# Designing a nanobody against a Mesorhizobium DUF982 domain-containing protein

Target sequence: MAKRTWFYPEVRLLLGRERINVNSLEQAAQILMSDDWPLHDRTCEHAAEMLVKALLGDVDVVEARRAFEAAAKEARILVR

Starting nanobody, numbered sequentially along its chain: QVQLQESGGGLVQAGGSLRLSCTASGRTELGLKMGWFRQAPGKEREFVATVIWVNGRTDYADSVKGRFTISRDNAKNTVYLQMNSLKPEDTAVYYCAAATTLDDNSPENFDYWGQGTQVTVSS

Every structure and binding outcome here comes from computation rather than experiment.

## Step 1

Problem: The binder's Arg27, in CDR1, only grazes target Leu55. With methionine in its place, is affinity likely to rise or fall?

Solution: Likely neither; predicted affinity holds. Met27 makes no lasting contact, so this position seems to contribute little. The starting design remains the incumbent, the best design so far.

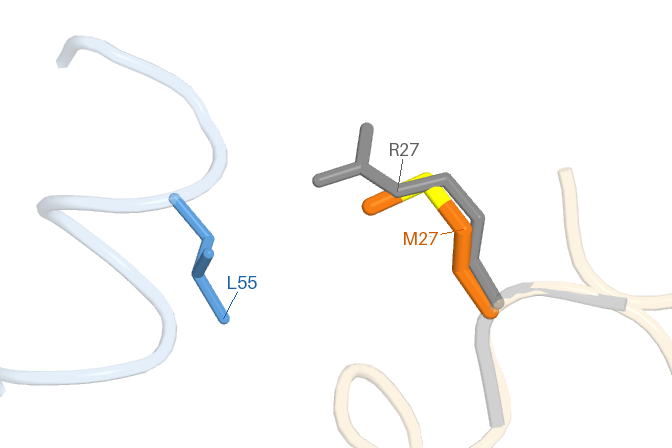
Methionine in place of Arg27 near target Leu55, with the old side chain gray, the new one orange and the target blue. These views use one predicted model apiece and draw its polar contacts as dashes; only those that persist from model to model count as bonds in the text.

## Step 2

Problem: The binder takes glycine in place of both Leu30 and Arg57, phenylalanine in place of Leu32 and histidine in place of Leu102. Leu30 touches target Leu55 and Leu56, and Leu32 lies against target Ala48, Glu49 and Val52. Arg57 forms a salt bridge with target Glu45, which Leu102 also touches. Does this set help, hurt or do neither?

Solution: It hurts predicted binding badly, and the incumbent stays. No reliable bound arrangement emerges. The glycines strip away contacting side chains, but no single change can be blamed.

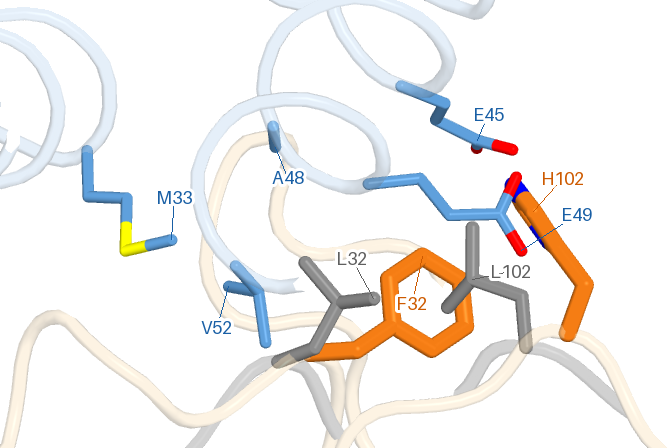
Phenylalanine at 32 and histidine at 102, with target Glu45, Ala48, Glu49 and Val52.

## Step 3

Problem: The binder's Leu102, in CDR3, rests against target Glu45. Could you say whether arginine in its place is favourable?

Solution: No, it is predicted to be unfavourable and is dropped. Arg102 forms salt bridges with target Glu45 and Glu49, but binder Ile52 loses target Glu45 and binder Val54 loses target Cys44. Charged groups must shed water to pair, so the bridges may not repay the disturbed packing.

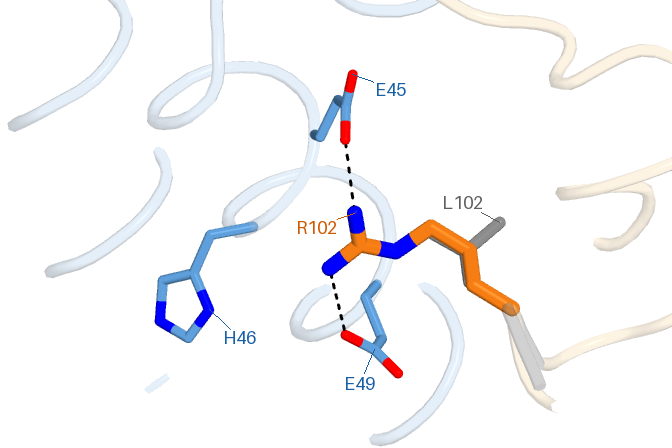
Arginine in place of Leu102, with target Glu45, His46 and Glu49.

## Step 4

Problem: The binder takes proline in place of Glu29, phenylalanine in place of Leu30, histidine in place of Leu32 and glutamine in place of Leu102. Glu29 hardly reaches the target, while the leucines line its helix from Glu45 to Leu56. Is this variant likely to gain or lose affinity?

Solution: Likely to lose a great deal, so it is discarded. The binder cannot be placed with confidence, perhaps because so much nonpolar packing is altered at once.

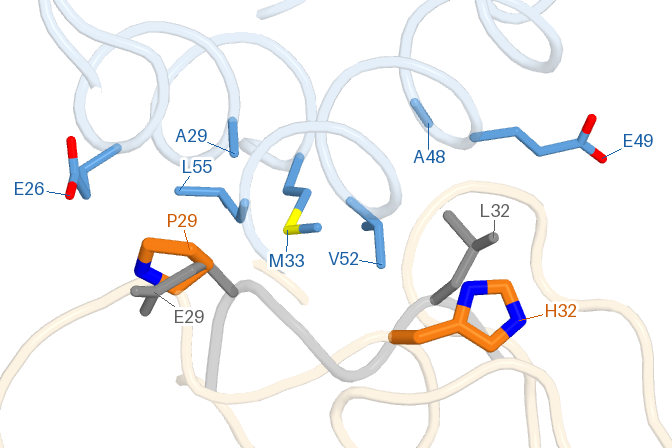
Proline at 29 and histidine at 32, with target Ala29, Ala48, Val52 and Leu55.

## Step 5

Problem: The binder's Glu29, in CDR1, only brushes target Ala29, Met33, Val52 and Leu55. How would you rate tyrosine in its place: helpful, harmful or neutral?

Solution: It helps predicted binding and joins the incumbent. Tyr29 settles against target Glu26, Ala29, Gln30 and Leu55, although binder Val54 loses some packing. The ring probably covers a surface that glutamate left open, and the change also removes a negative charge near target Glu26.

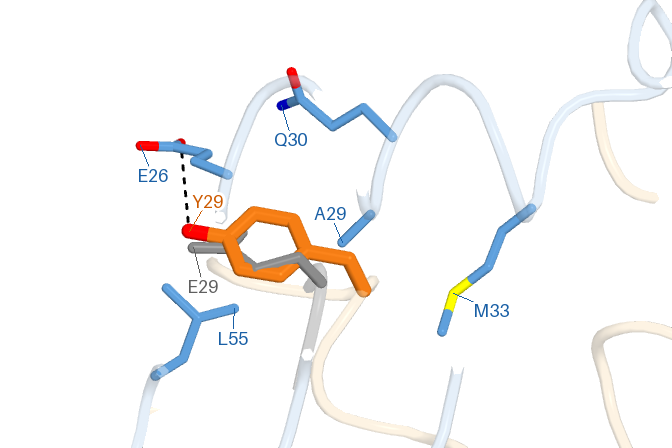
Tyrosine in place of Glu29, with target Glu26, Ala29, Gln30 and Leu55.

## Step 6

Problem: The binder's Asn55, in CDR2, touches target His40 and hydrogen-bonds to target Glu45. Is valine in its place a favourable change?

Solution: Yes, it is predicted to be favourable and is carried forward. Val55 lies against target Asp41 and Glu45, and binder Val54 takes over from Trp53 in packing against target Met33. Even acidic side chains have nonpolar carbons, and covering them may be worth more than the lost hydrogen bond.

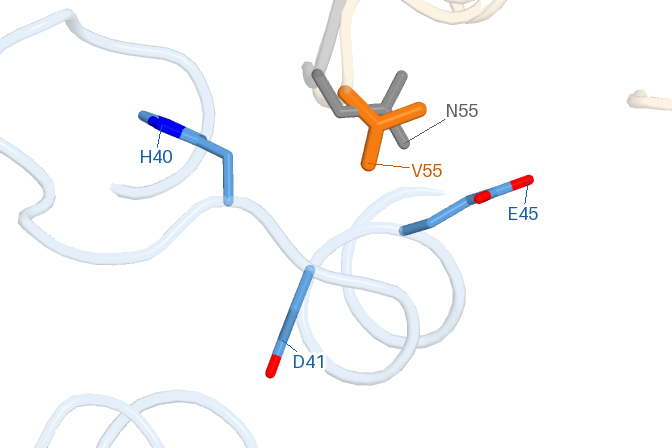
Valine in place of Asn55, with target His40, Asp41 and Glu45.

## Step 7

Problem: The binder takes phenylalanine in place of Arg27, tryptophan in place of Val54, tyrosine in place of Arg57 and valine in place of Thr100. Val54 nestles among target Met33, Cys44, Glu45 and Ala48. Arg27 grazes target Leu55, Arg57 pairs with target Glu45, and Thr100 touches target Leu56. Should we expect a gain or loss of affinity?

Solution: A large loss is predicted, and the incumbent stands. No trustworthy complex results. Tryptophan may be too bulky for the space at 54, though this step does not isolate it.

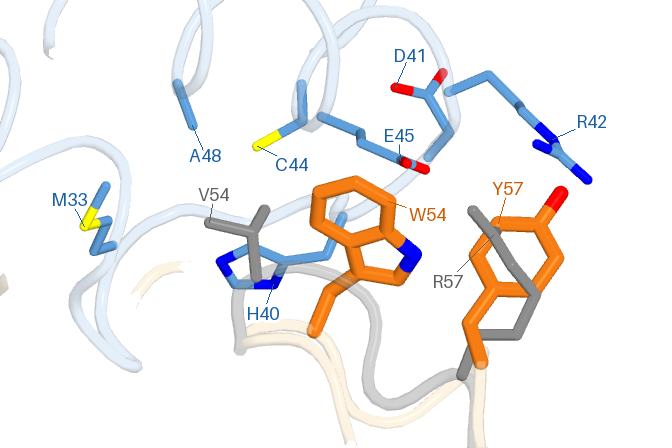
Tryptophan at 54 and tyrosine at 57, with target Met33, Arg42, Cys44 and Glu45.

## Step 8

Problem: The binder takes phenylalanine in place of Tyr29, isoleucine in place of Leu30 and asparagine in place of both Val54 and Val55. In the incumbent, Tyr29 hydrogen-bonds to target Glu26, Leu30 touches target Leu55, and both valines meet target Glu45. Does this help, hurt or leave binding alone?

Solution: It hurts greatly in the prediction and is not kept. Phe29 lacks the hydroxyl for that hydrogen bond, and Ile30 shifts to target Val52. Asn54 retains only a contact with target His40, while Asn55 has no stable partner. Losses in both loops probably add up.

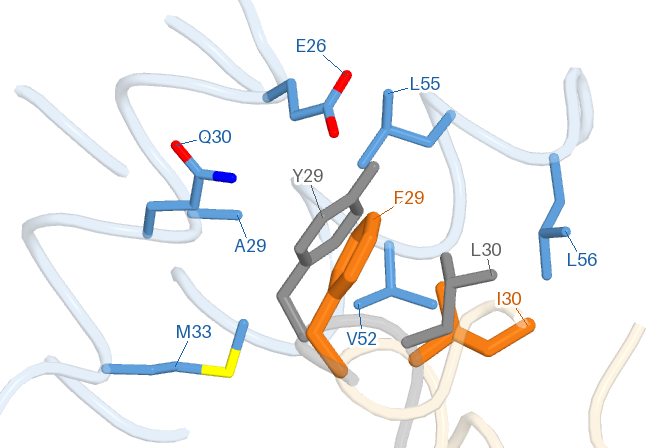
Phenylalanine at 29 and isoleucine at 30, with target Glu26, Met33, Val52 and Leu55.

## Step 9

Problem: The binder's Leu30 leans on target Leu55. Could you say whether isoleucine in its place is favourable on its own?

Solution: No, modelled binding weakens, so leucine stays. Ile30 only skims target Val52 and Leu55. Isoleucine is the same size but branches nearer the backbone, which seems to fit less well here.

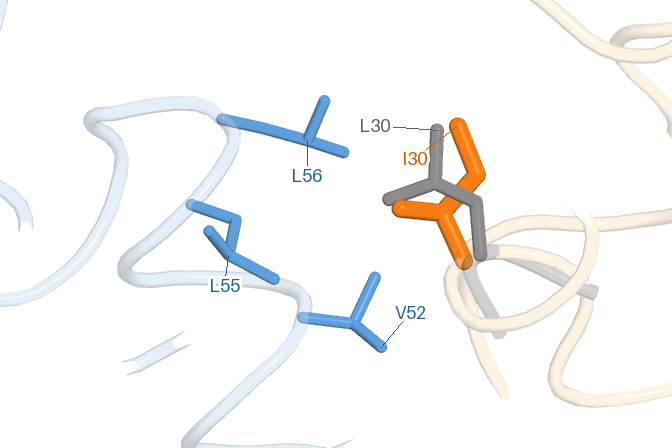
Isoleucine in place of Leu30, with target Val52, Leu55 and Leu56.

## Step 10

Problem: The binder takes isoleucine in place of Leu30, arginine in place of Ile52 and asparagine in place of both Val54 and Val55. Leu30 touches target Leu55, and the other three gather around target Glu45. Is affinity likely to rise or fall?

Solution: Likely to fall sharply, leaving the incumbent unchanged. Arg52 takes over from binder Arg57 in bridging to target Glu45. Asn54 hydrogen-bonds to target His40, but the valines' packing is gone. That loss, alongside the already unfavourable Ile30, is a plausible cause.

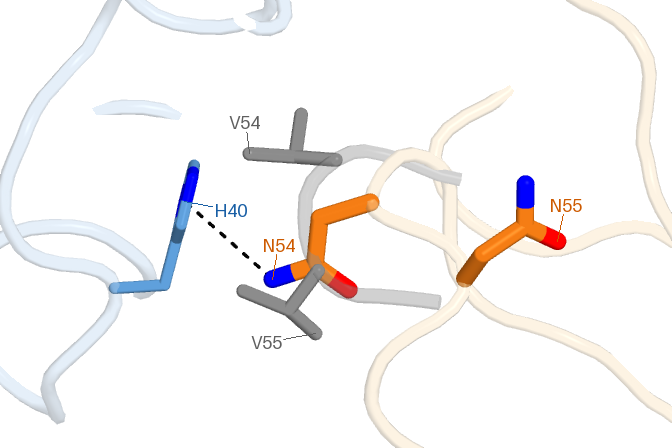
Asparagines in place of Val54 and Val55, with target His40.

## Step 11

Problem: The binder takes arginine in place of Ile52, methionine in place of Trp53, serine in place of Thr101 and tyrosine in place of Asp103. Ile52 rests on target Glu45, Trp53 grazes target Met33, and the two CDR3 residues make no lasting contact. Would you rate this helpful, harmful or neutral?

Solution: It helps predicted binding, and all four changes enter the incumbent. Arg52 forms a salt bridge with target Glu45, while binder Arg57 loses its own and binder Asn74 loses hydrogen bonds to target Met33 and Asp35. The other new residues touch little or nothing. Arg52 is therefore the most visible candidate, but its share is unknown.

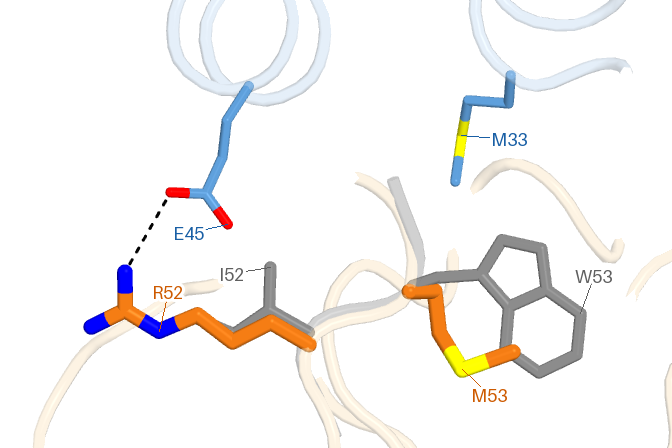
Arginine at 52 and methionine at 53, with target Met33 and Glu45.

## Step 12

Problem: The binder takes phenylalanine in place of Tyr29, tyrosine in place of Leu32, threonine in place of Val55 and arginine in place of Leu102. Tyr29 hydrogen-bonds to target Glu26, Leu32 covers target Ala48, Glu49 and Val52, and the other two touch target Glu45. Is this combination favourable?

Solution: No, it is predicted to be strongly unfavourable and is set aside. The binding geometry is too uncertain to read. Arg102 is unfavourable alone in step 3, and a ring at 32 may crowd the target helix.

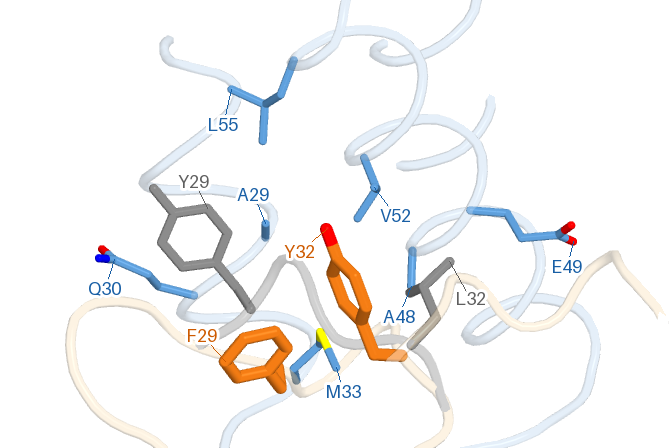
Phenylalanine at 29 and tyrosine at 32, with target Ala29, Ala48, Glu49 and Val52.

## Step 13

Problem: The binder's Tyr29 hydrogen-bonds to target Glu26 and covers target Ala29, Gln30 and Leu55. With glutamate back in its place, is the variant likely to gain or lose affinity?

Solution: Likely to lose it, so tyrosine remains. Glu29 keeps only the contact with target Ala29. This mirrors step 5 and supports the idea that the ring's broad coverage matters.

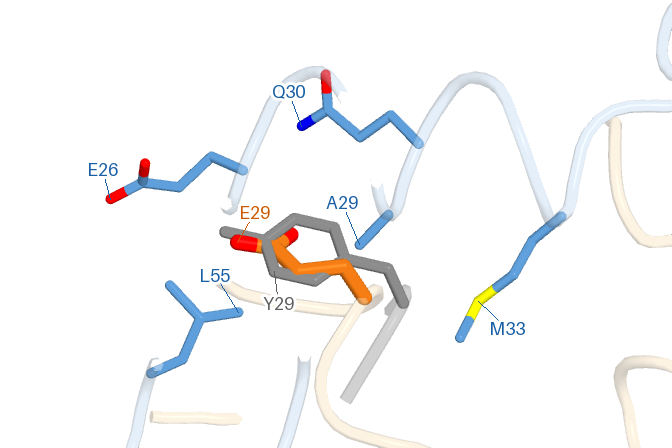
Glutamate in place of Tyr29, with target Glu26, Ala29, Gln30 and Leu55.

## Step 14

Problem: The binder's Leu30 now sits against target Val52. In this setting, does isoleucine in its place help, hurt or do neither?

Solution: It hurts predicted binding again and is dropped. Ile30 touches the same target residue, so the contacts do not explain the difference.

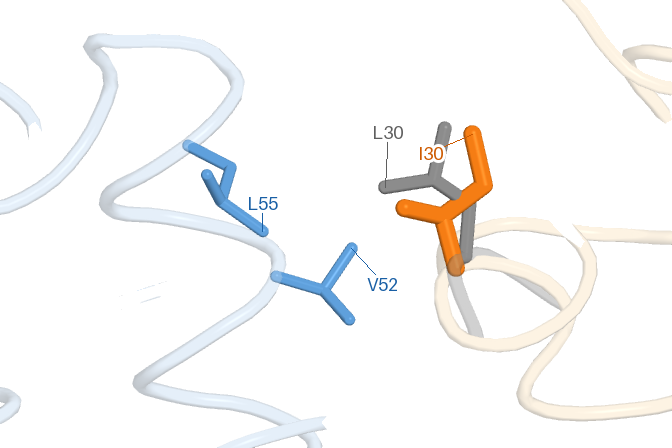
Isoleucine in place of Leu30, with target Val52 and Leu55.

## Step 15

Problem: The binder takes arginine in place of both Tyr29 and Leu32, valine in place of Gly31 and tyrosine in place of Arg52. Tyr29 and Leu32 cover the patches around target Ala29 and Ala48, respectively. Gly31 brushes target Met33, and Arg52 pairs with target Glu45. Would you call these changes favourable?

Solution: No, computed binding is far weaker, and none is kept. The binder finds no convincing position. Putting charges on two largely nonpolar patches while removing a salt bridge could account for that.

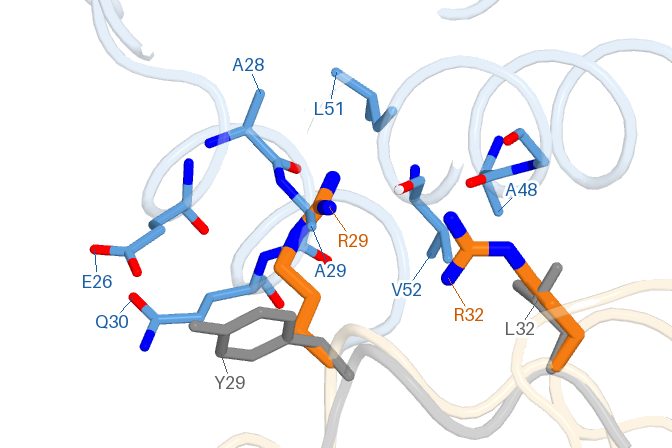
Arginines at 29 and 32, with target Glu26, Ala29, Ala48 and Glu49.

## Step 16

Problem: The binder's Arg27 still makes only slight contact with target Leu55. Is lysine in its place likely to raise or lower affinity?

Solution: Likely neither; predicted affinity holds, and the incumbent keeps arginine. Lys27 gains a salt bridge with target Glu26, but water probably competes well for a charge pair at the interface's edge.

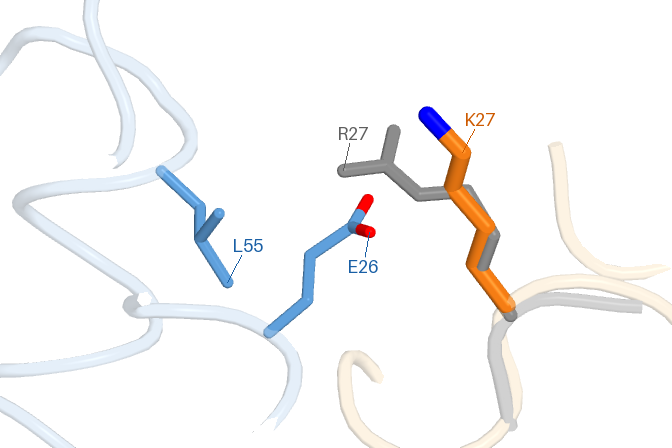
Lysine in place of Arg27, with target Glu26 and Leu55.

## Step 17

Problem: The binder's Leu32 lies against target Ala48, Glu49 and Val52. How would you rate arginine in its place, as the only change?

Solution: It hurts predicted binding severely, so leucine stays. This change alone leaves no dependable model of the complex. Although target Glu49 offers an opposite charge, the site appears to need a compact nonpolar side chain against the alanine and valine.

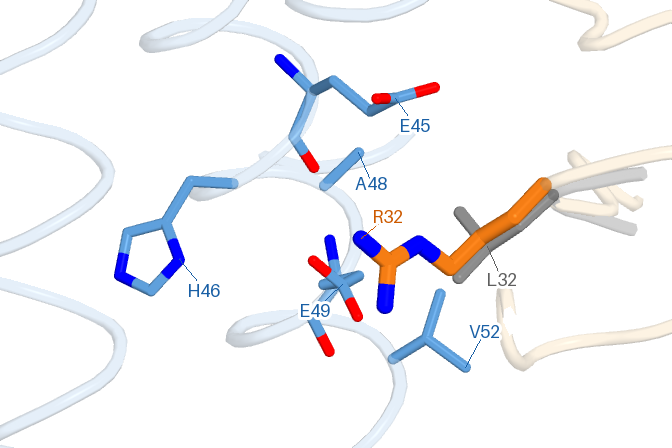
Arginine in place of Leu32, with target Ala48, Glu49 and Val52.

## Step 18

Problem: The binder's Val54 touches target Met33, His40, Cys44 and Glu45. Could you say whether asparagine in its place is favourable?

Solution: No, it is predicted to be unfavourable, and valine remains. Asn54 adds hydrogen bonds to target His40 but stops packing against target Glu45, and binder Val55 loses target Asp41. The new bonds seemingly fail to pay for burying a polar amide and loosening the fit.

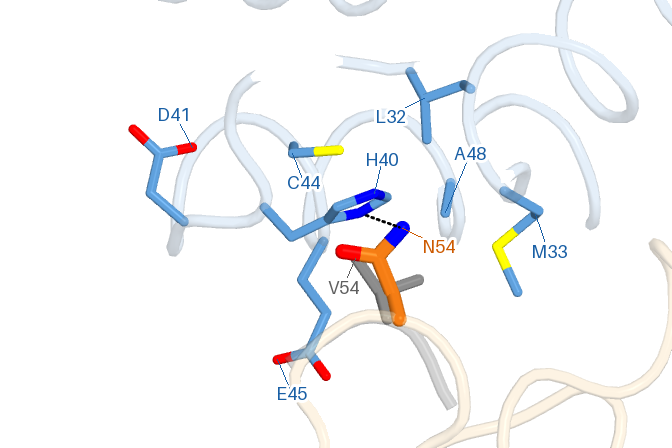
Asparagine in place of Val54, with target Met33, His40, Cys44 and Glu45.

## Step 19

Problem: The binder takes glutamine in place of Arg27, histidine in place of Tyr29, tyrosine in place of Arg52 and serine in place of Thr100. Arg27 grazes target Leu55, Tyr29 covers the patch by target Glu26, Arg52 pairs with target Glu45, and Thr100 touches target Val52 and Leu56. Is a gain or loss of affinity more likely?

Solution: A large loss is predicted, and the incumbent stands. No clear binding arrangement emerges. Since position 27 tolerates other substitutions, the remaining three changes are likelier causes.

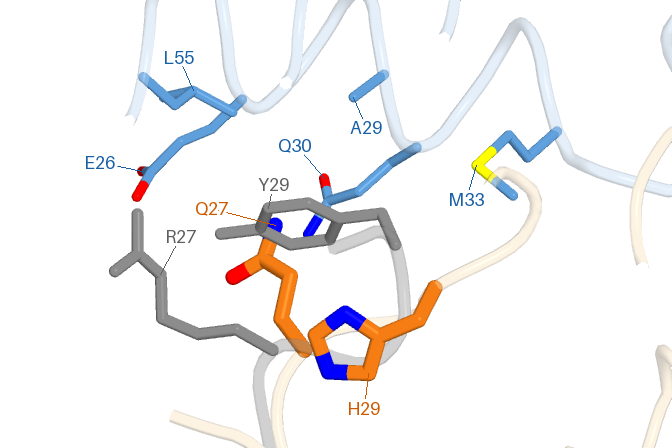
Histidine at 29 and glutamine at 27, with target Glu26, Ala29, Gln30 and Leu55.

## What this target wants from a binder

The best design overall: QVQLQESGGGLVQAGGSLRLSCTASGRTYLGLKMGWFRQAPGKEREFVATVRMVVGRTDYADSVKGRFTISRDNAKNTVYLQMNSLKPEDTAVYYCAAATSLYDNSPENFDYWGQGTQVTVSS

It carries Tyr29, Arg52, Met53, Val55, Ser101 and Tyr103. It is predicted to bind far better than the starting nanobody, with a confidently modelled interface.

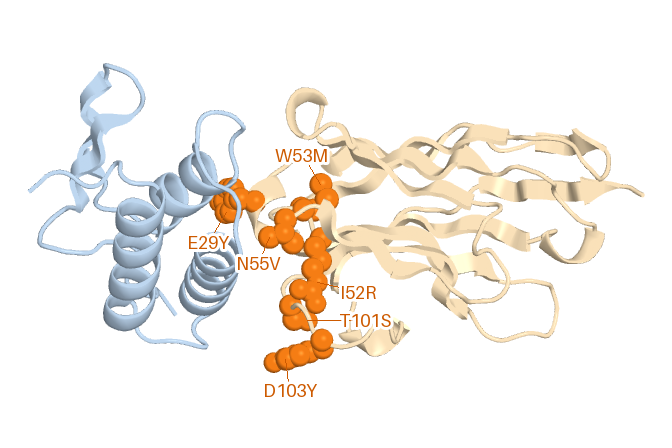
The final complex, with the target pale blue, the binder pale orange and side chains that differ from the start as orange spheres.

In CDR1, the predictions favor close packing against the target's helices. Tyrosine at 29 covers target Ala29, Gln30 and Leu55 and hydrogen-bonds to target Glu26. Leucines at 30 and 32 meet target Val52, with Leu32 also reaching target Ala48 and Glu49.

In CDR2, they favor small nonpolar side chains at 54 and 55, where valine beats asparagine against the target's Met33 to Glu45 region. Arginine at 52 supplies a salt bridge to target Glu45, though its benefit appears only within a group of changes. In CDR3, Thr100 against target Val52 and Leu56, and Leu102 against target Glu45 and Glu49, complete the interface.

The predictions disfavor glutamate at binder position 29, isoleucine at 30, arginine at 102 and especially arginine at 32. Position 27 accepts methionine or lysine without gain. Despite the target's acidic residues, a new salt bridge or hydrogen bond is not by itself enough to improve predicted binding, so the safer course is to preserve nonpolar packing and extend it.